An asparagine at the start of an exposed β-strand marks this site on the Secretin/TonB short N-terminal domain-containing protein from Myxococcota. A helix bearing charged side chains lies to one side of the strand, and a largely nonpolar patch to the other.

Target sequence: MRPLLAMLFAAMIATVAHGEPRDEPRRDLCAQGVRHHGAAIDLDVKGADLQDVFRLIADTARVNLVVPDDVTGKVTLHLRRVAWDAVACAVARLHHLAITVDGNILVVTREPASPGRK

Starting minibinder, 68 residues: SMLKERIVEFFRRNPEVEEIKVFVLKEDVPFPEELIRAIEKEVPVEGTYKNDPDSPLYEFTFRRKPSQ

A model of the two together, with the target as the first chain:
């Protein structure tokens, strides 16, 4: 695996940075091992609509956020003084969502169905 | 411009999604109506927005136009 560092797999050293089908590593806000440095927020909600919870996170953390209409569900959380990006990831995990960081914009999407979906 | 690109790309990559909400800092979008018009030119969607004076965010809604 010694060439792994030089790979960048993006192979975008050439001119292929455009529209190619390869998954460019947009930053996954919730990737394994990511340390969250967002400002601490409080979140105290019971049975709130998932759309409203993401709005509260965006409003409180002052971040730009895209939430598609198929992102639905109810959230009950009681969190105190937690980094906003950790809060967003906790919510995303509960609802099988991914959050992609693209510049100063966060994009919420649904994860693909996994084995044993319940 | 970058925000427009992201929203347009999202609709093109996710044809099953009928509607999105976009929460954006007002300071990042000085002309919300122009943003809407620019997006409507590139994808067949209708855009509206809410301006809550107590929020630092605009709340945009973009919804696909019905097929005719």
């Amino acid at each position: 695996m010694r060439p792994l560092l030089a790979m960048l797999f993006a192979a975008m050293i050439a001119t292929v940075a455009h529209g190619e089908p390869r998954d460019e590593p947009r930053r996954d806000l919730c990737a394994q091992g990511v340390r969250h440095h967002g400002a601490a927020i409080d979140l105290d909600v019971k049975g709130a609509d998932l759309q409203d919870v993401f709005r509260l996170i965006a409003d409180t953390a002052r971040v730009n956020l895209v939430v598609p209409d198929d992102v639905t569900g109810k959230v009950t959380l009681h969190l105190r003084r937690v980094a906003w990006d950790a809060v967003a990831c906790a919510v995303a995990r509960l609802h099988h969502l991914a959050i992609t960081v693209d510049g100063n914009i966060l994009v919420v999407t649904r994860e693909p169905a996994s084995p044993g979906r319940k | 411009s970058m925000l427009k690109e992201r929203i347009v790309e999202f609709f093109r990559r996710n044809p099953e999604v009928e509607e999105i909400k976009v929460f954006v800092l007002k300071e990042d979008v000085p002309f919300p109506e122009e943003l809407i018009r620019a997006i409507e030119k590139e994808v067949p969607v209708e855009g509206t927005y809410k301006n809550d004076p107590d929020s630092p965010l605009y709340e945009f809604t973009f919804r696909r136009k019905p097929s005719q």

All structures and outcomes here come from comparing computed models, and none is measured.

In the starting model, the binder's first strand pairs with target Leu65, Val67 and Asp69, its first helix covers the nonpolar patch, and a loop reaches the asparagine, target Asn64. Every mutation is in the binder, and each mutant is compared with the working design, the best so far.

Q: Would dropping Arg6→Asp/Leu57→Arg from the panel mean missing a better binder?

A: No, drop it; predicted binding falls sharply. Binder Arg6, in the first helix, forms a salt bridge with target Asp102, while Leu57, in the binder's third strand, rests against target Ala58 and Asp59. The mutant cannot be placed reliably. Repulsion from Asp102 and loss of nonpolar packing are both plausible causes.

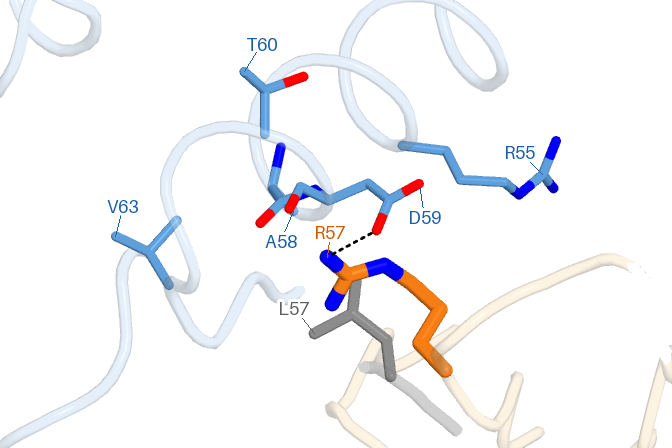
Leu57→Arg near target Arg55, Ala58 and Asp59, with the old side chain gray, the new one orange and target residues blue. Dashes in these pictures mark polar contacts in a single prediction; the text follows the consensus of the predictions, so the two can differ.

Q: Does Phe23→Tyr/Asp28→Asn improve binding to the target?

A: No, predicted binding is worse. Phe23, on the binder's first strand, lies against target Arg55, Leu65 and Val67, and binder Asp28 hydrogen-bonds to target Asn64 from the following loop. One mutation adds a hydroxyl and the other removes a charge. The mutant has no dependable bound structure, and the two effects cannot be separated.

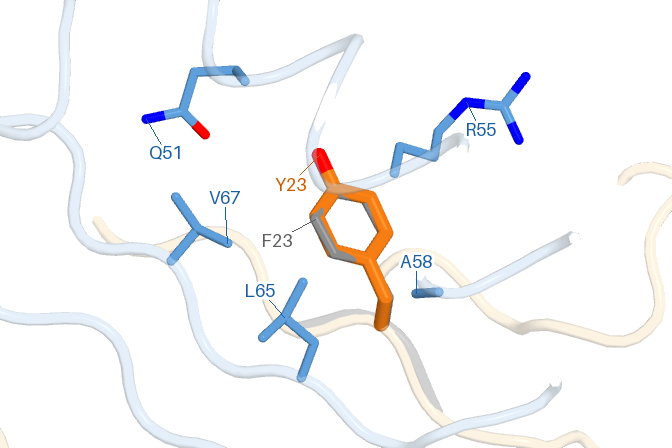
Phe23→Tyr laid onto the earlier design's pose, beside target Arg55, Leu65 and Val67.

Q: Would Glu19→Arg/Pro56→Asp bind more weakly than the working design, or more strongly?

A: Much more strongly, by prediction. On the binder's first strand, Glu19 holds a negative charge beside target Asp69. Arginine keeps the backbone hydrogen bond and turns that repulsion into a salt bridge, and binder Lys21 gains a bridge to the same aspartate. In a binder loop, Pro56 leans on target Asp59, whereas its replacement only grazes target Arg62. Charge matching at Asp69 seems the likelier cause, though neither mutation is tested alone. Both are carried forward.

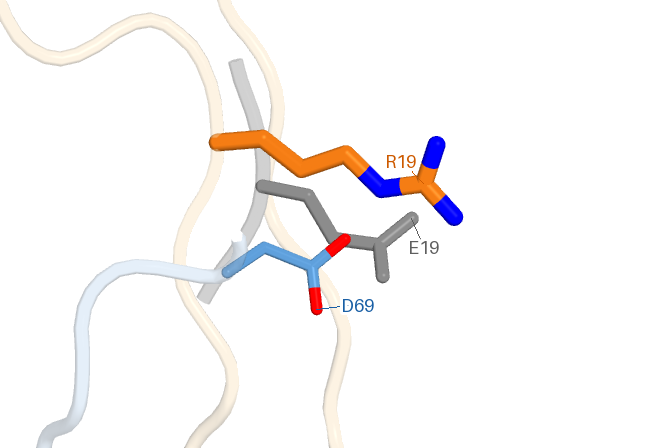
Glu19→Arg beside target Asp69.

Q: Does Leu25→Ser leave affinity intact?

A: No, predicted affinity drops steeply. Leu25 ends the binder's first strand and presses against target Arg62. Serine makes a backbone hydrogen bond to target Asn64 but gives up that packing. The salt bridges from binder Lys21 to target Asp69 and from binder Glu27 to target Arg62 also vanish, suggesting that leucine helps seat the whole strand.

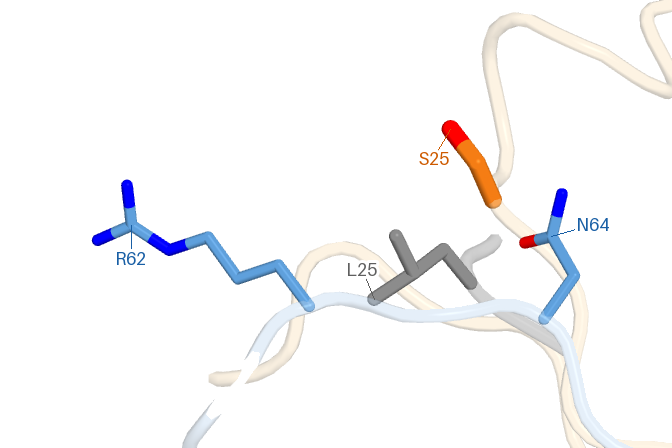
Leu25→Ser with target Arg62 and Asn64.

Q: Up, down or flat: binding after Leu35→Phe?

A: Up, in the model. Position 35 lies in the binder's second helix, where neither side chain keeps contact with the target. Elsewhere, binder Leu3 now meets target Asn64, and binder Leu25 meets target Val63. The larger ring may adjust the binder's own packing, but no direct contact explains the gain. Phe35 joins the working design.

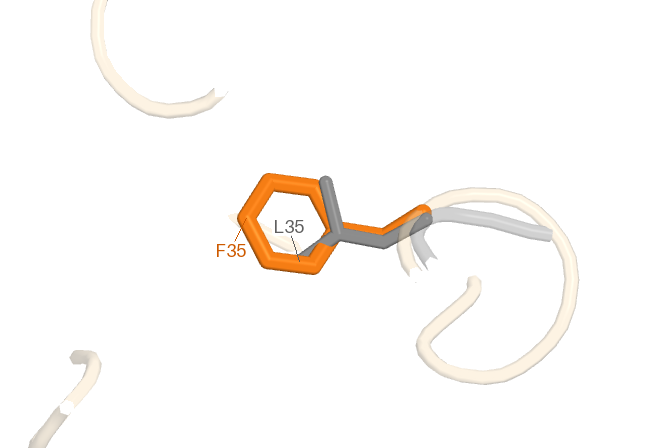
Leu35→Phe, with no target residue near enough to draw.

Q: Would leaving out Asp28→Asn cost us a better binder?

A: No, leave it out; modelled binding is far weaker. Binder Asp28 now hydrogen-bonds to target Asn64 and Asn104, and the mutant finds no trustworthy placement. Asparagine is about the same size, but it is neutral and swaps an accepting oxygen for a donor group. The two target amides probably suit a carboxylate better. This mutation could also account for the decline with Phe23→Tyr/Asp28→Asn.

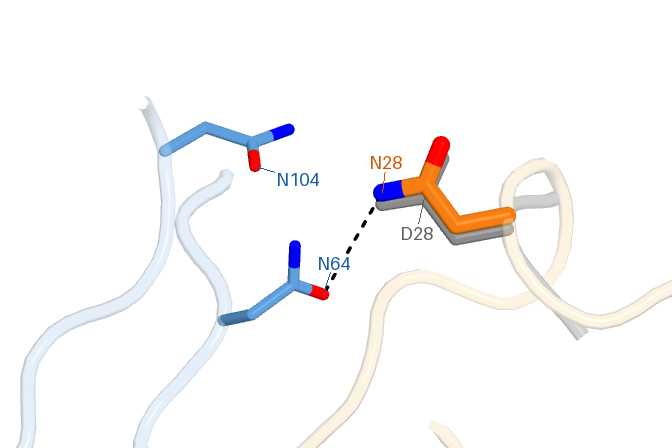
Asp28→Asn with target Asn64 and Asn104.

Q: Does Glu9→Trp/Asp56→Trp improve binding?

A: No, it is predicted to weaken binding. Binder Glu9, in the first helix, pairs with target Arg26, and binder Asp56 with target Arg62. Both salt bridges give way to packing: Trp9 lies on target Gly19, Glu20 and Pro21, and Trp56 on target Asp59 and Arg62, with a backbone hydrogen bond to Asp59. Binder Phe10 and Leu25 each lose a contact too. The added bulk apparently fails to repay these losses.

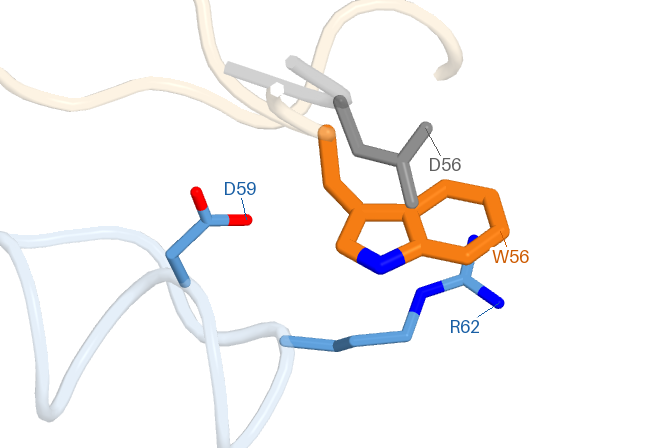
Asp56→Trp beside target Asp59 and Arg62.

Q: Would Met2→Asp/Glu27→Asp make a weaker binder or a stronger one?

A: Probably neither; the predictions are roughly equal. Met2, in the binder's first helix, touches target Ile105, while aspartate only brushes target Asn104. Shortening binder loop residue Glu27 removes its salt bridge to target Arg62. Both contacts seem dispensable, although shifts along the first helix may compensate. The working design is unchanged.

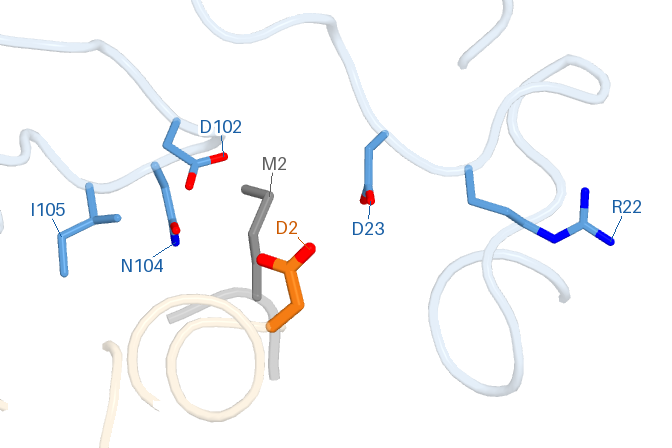
Met2→Asp near target Asp102, Asn104 and Ile105.

Q: Is affinity preserved with Phe23→Glu?

A: No, computed affinity falls a long way. Binder Phe23 sets its ring among target Arg55, Leu65 and Val67 while its backbone pairs with Leu65. Glutamate might seem a partner for that arginine, yet no reliable complex emerges. The likely trouble is a charge placed against nonpolar side chains that the ring would otherwise cover.

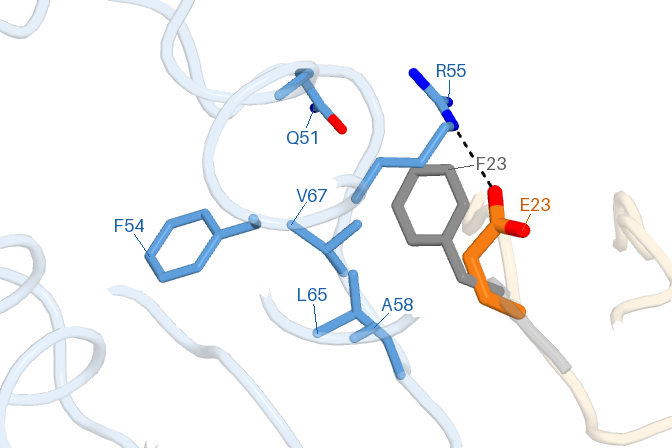
Phe23→Glu among target Phe54, Arg55, Leu65 and Val67.

Q: Does binding go up, go down or stay flat after Val24→Ala?

A: Predicted binding goes up. On the binder's first strand, valine and alanine alike make only glancing contact with target Asn64, and a salt bridge from binder Glu59 to target Arg55 is lost. These contacts do not explain the improvement. Ala24 is carried forward.

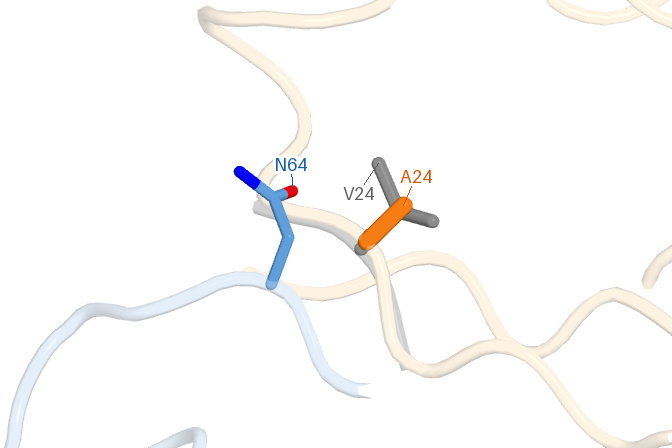
Val24→Ala beside target Asn64.

Q: If Leu57→Tyr leaves the panel, do we miss a better binder?

A: No, it is expected to bind about the same, and Leu57 stays. Tyrosine keeps the contact with target Asp59 and trades packing against target Ala58 for hydrogen bonds to the backbone of target Ala58 and Val63. Binder Glu59 regains its salt bridge as binder Glu27 loses its own, so the exchanges may cancel.

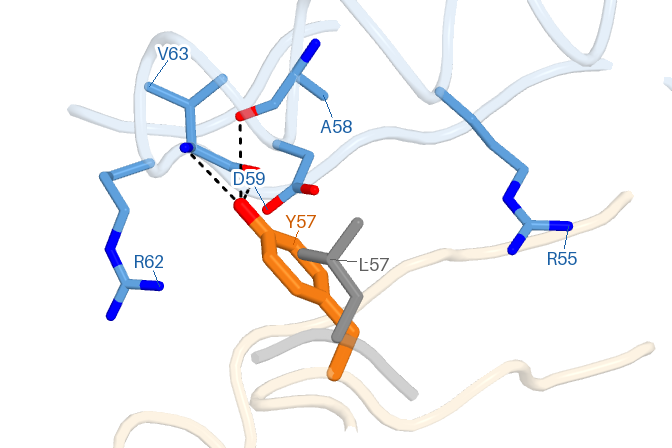
Leu57→Tyr with target Ala58, Asp59 and Val63.

Q: Does Asp56→Arg strengthen binding?

A: No, it is roughly neutral in the model, and Asp56 stays. The binder's aspartate bridges to target Arg62 but sits near the like charge of target Asp59. Arginine reverses the arrangement, bridging to Asp59 while lying against Arg62. Either charge meets one attraction and one repulsion, which may explain the tie.

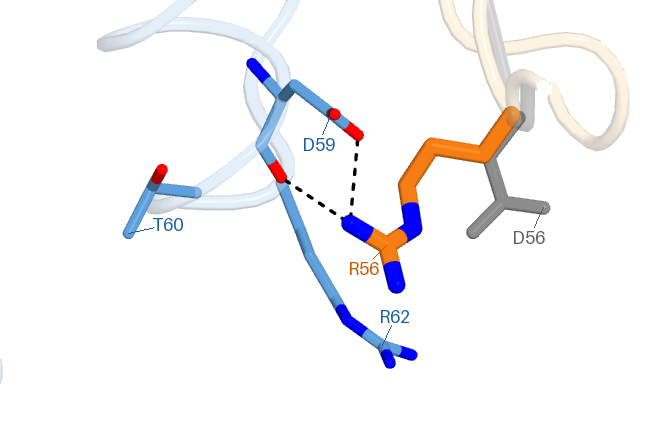
Asp56→Arg near target Asp59, Thr60 and Arg62.

Q: Would the Arg6→Val mutant hold the target more weakly or more strongly?

A: About equally, by prediction, so Arg6 remains. Valine still touches target Ile105 but loses the contact with target Pro25 and the salt bridge to target Asp102. That bridge seems to add little, so its loss alone is unlikely to explain the steep fall with Arg6→Asp/Leu57→Arg.

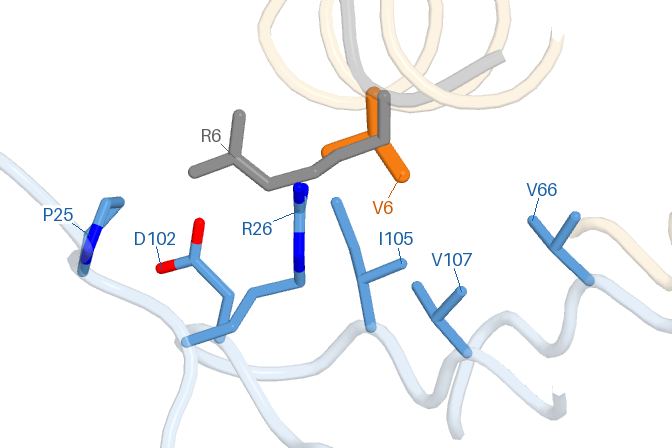
Arg6→Val near target Pro25, Asp102 and Ile105.

Q: Does Met2→Ser/Lys4→Arg leave affinity intact?

A: Yes, predicted affinity is about the same. Serine scarcely reaches target Ile105, where methionine rests, and neither lysine nor arginine at binder position 4 holds a target contact. Again the beginning of the first helix looks tolerant. Neither mutation is kept.

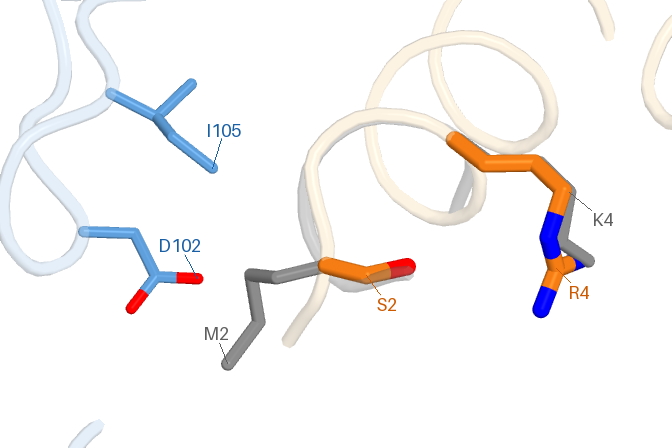
Met2→Ser/Lys4→Arg with target Asp102 and Ile105.

Q: Up, down or flat: binding after Asp54→Gly?

A: Flat, as computed. This binder loop position has no lasting contact with the target in either form. Binder Phe23 picks up a contact with target Phe54, without evident benefit, and the working design keeps Asp54.

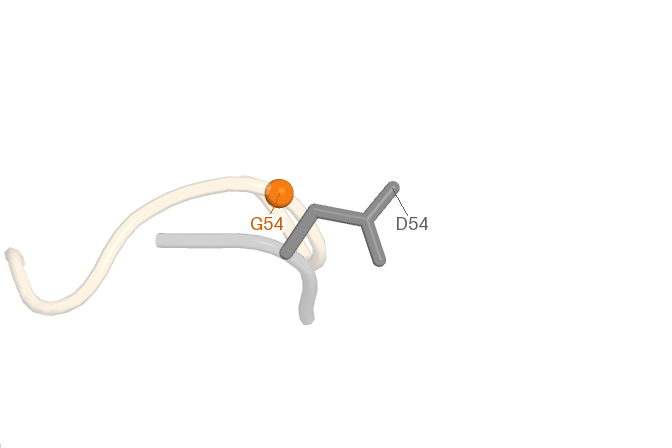
Asp54→Gly, with no target residue close enough to show.

Q: Would setting aside Ala24→His/Leu25→His mean overlooking a better binder?

A: No, set it aside; predicted binding declines greatly. Binder His24 gains a hydrogen bond to target Asn64. Binder His25 bonds to the backbone of target Ala58 and Val63 but lacks leucine's packing against Asn64, and binder Asp28 loses its bond to target Asn104. Polar rings must shed water to enter an interface, and the new bonds may not cover that cost. Either histidine could be responsible.

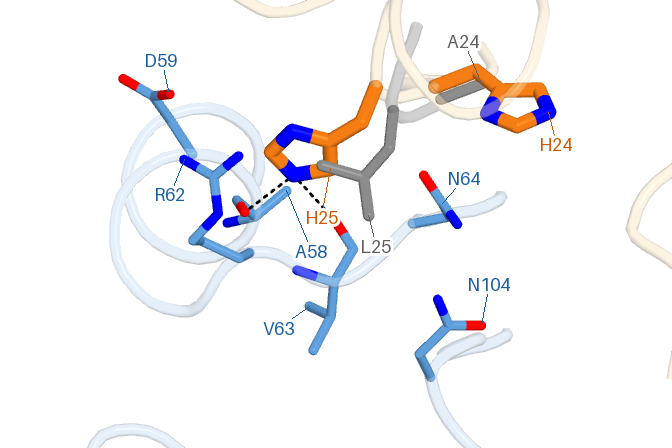
Ala24→His/Leu25→His near target Ala58, Arg62, Val63, Asn64 and Asn104.

The best design overall carries Glu19→Arg/Val24→Ala/Leu35→Phe/Pro56→Asp. Its interface is modelled with confidence, and it is predicted to bind far better than the start.

Final sequence: SMLKERIVEFFRRNPEVERIKVFALKEDVPFPEEFIRAIEKEVPVEGTYKNDPDSDLYEFTFRRKPSQ

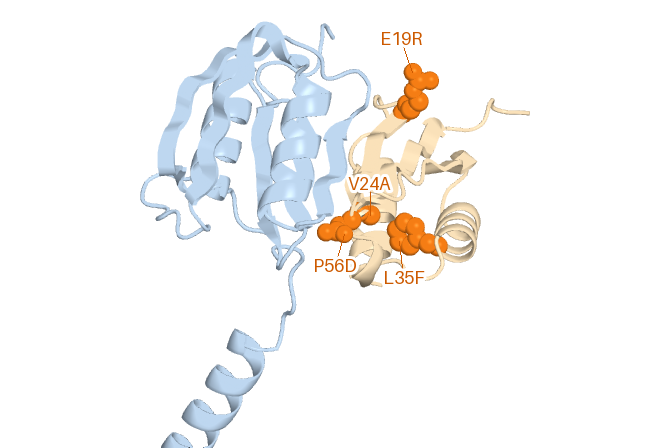
The final complex, with the target pale blue, the binder pale orange and side chains that differ from the start as orange spheres.

The predictions favor a binder strand paired along target Leu65 to Asp69, with three side chains that appear to carry the interface. These are a nonpolar ring at binder position 23 against target Arg55 and Leu65, a leucine at 25 against target Arg62 to Asn64, and an aspartate at 28 for target Asn64 and Asn104. They also favor Arg19 in the binder opposite target Asp69, tested only alongside Asp56, and the binder's small Ala24 and aromatic Phe35, for reasons the contacts leave open.

Binder positions 2, 4, 6, 27, 54, 56 and 57 each accept at least one substitution with little predicted change. The changes to avoid are an acid at 23, a small polar residue at 25 and a neutral amide at 28. As pairs, histidines at 24 and 25, tryptophans at 9 and 56, and Asp6 with Arg57 are also predicted to weaken binding.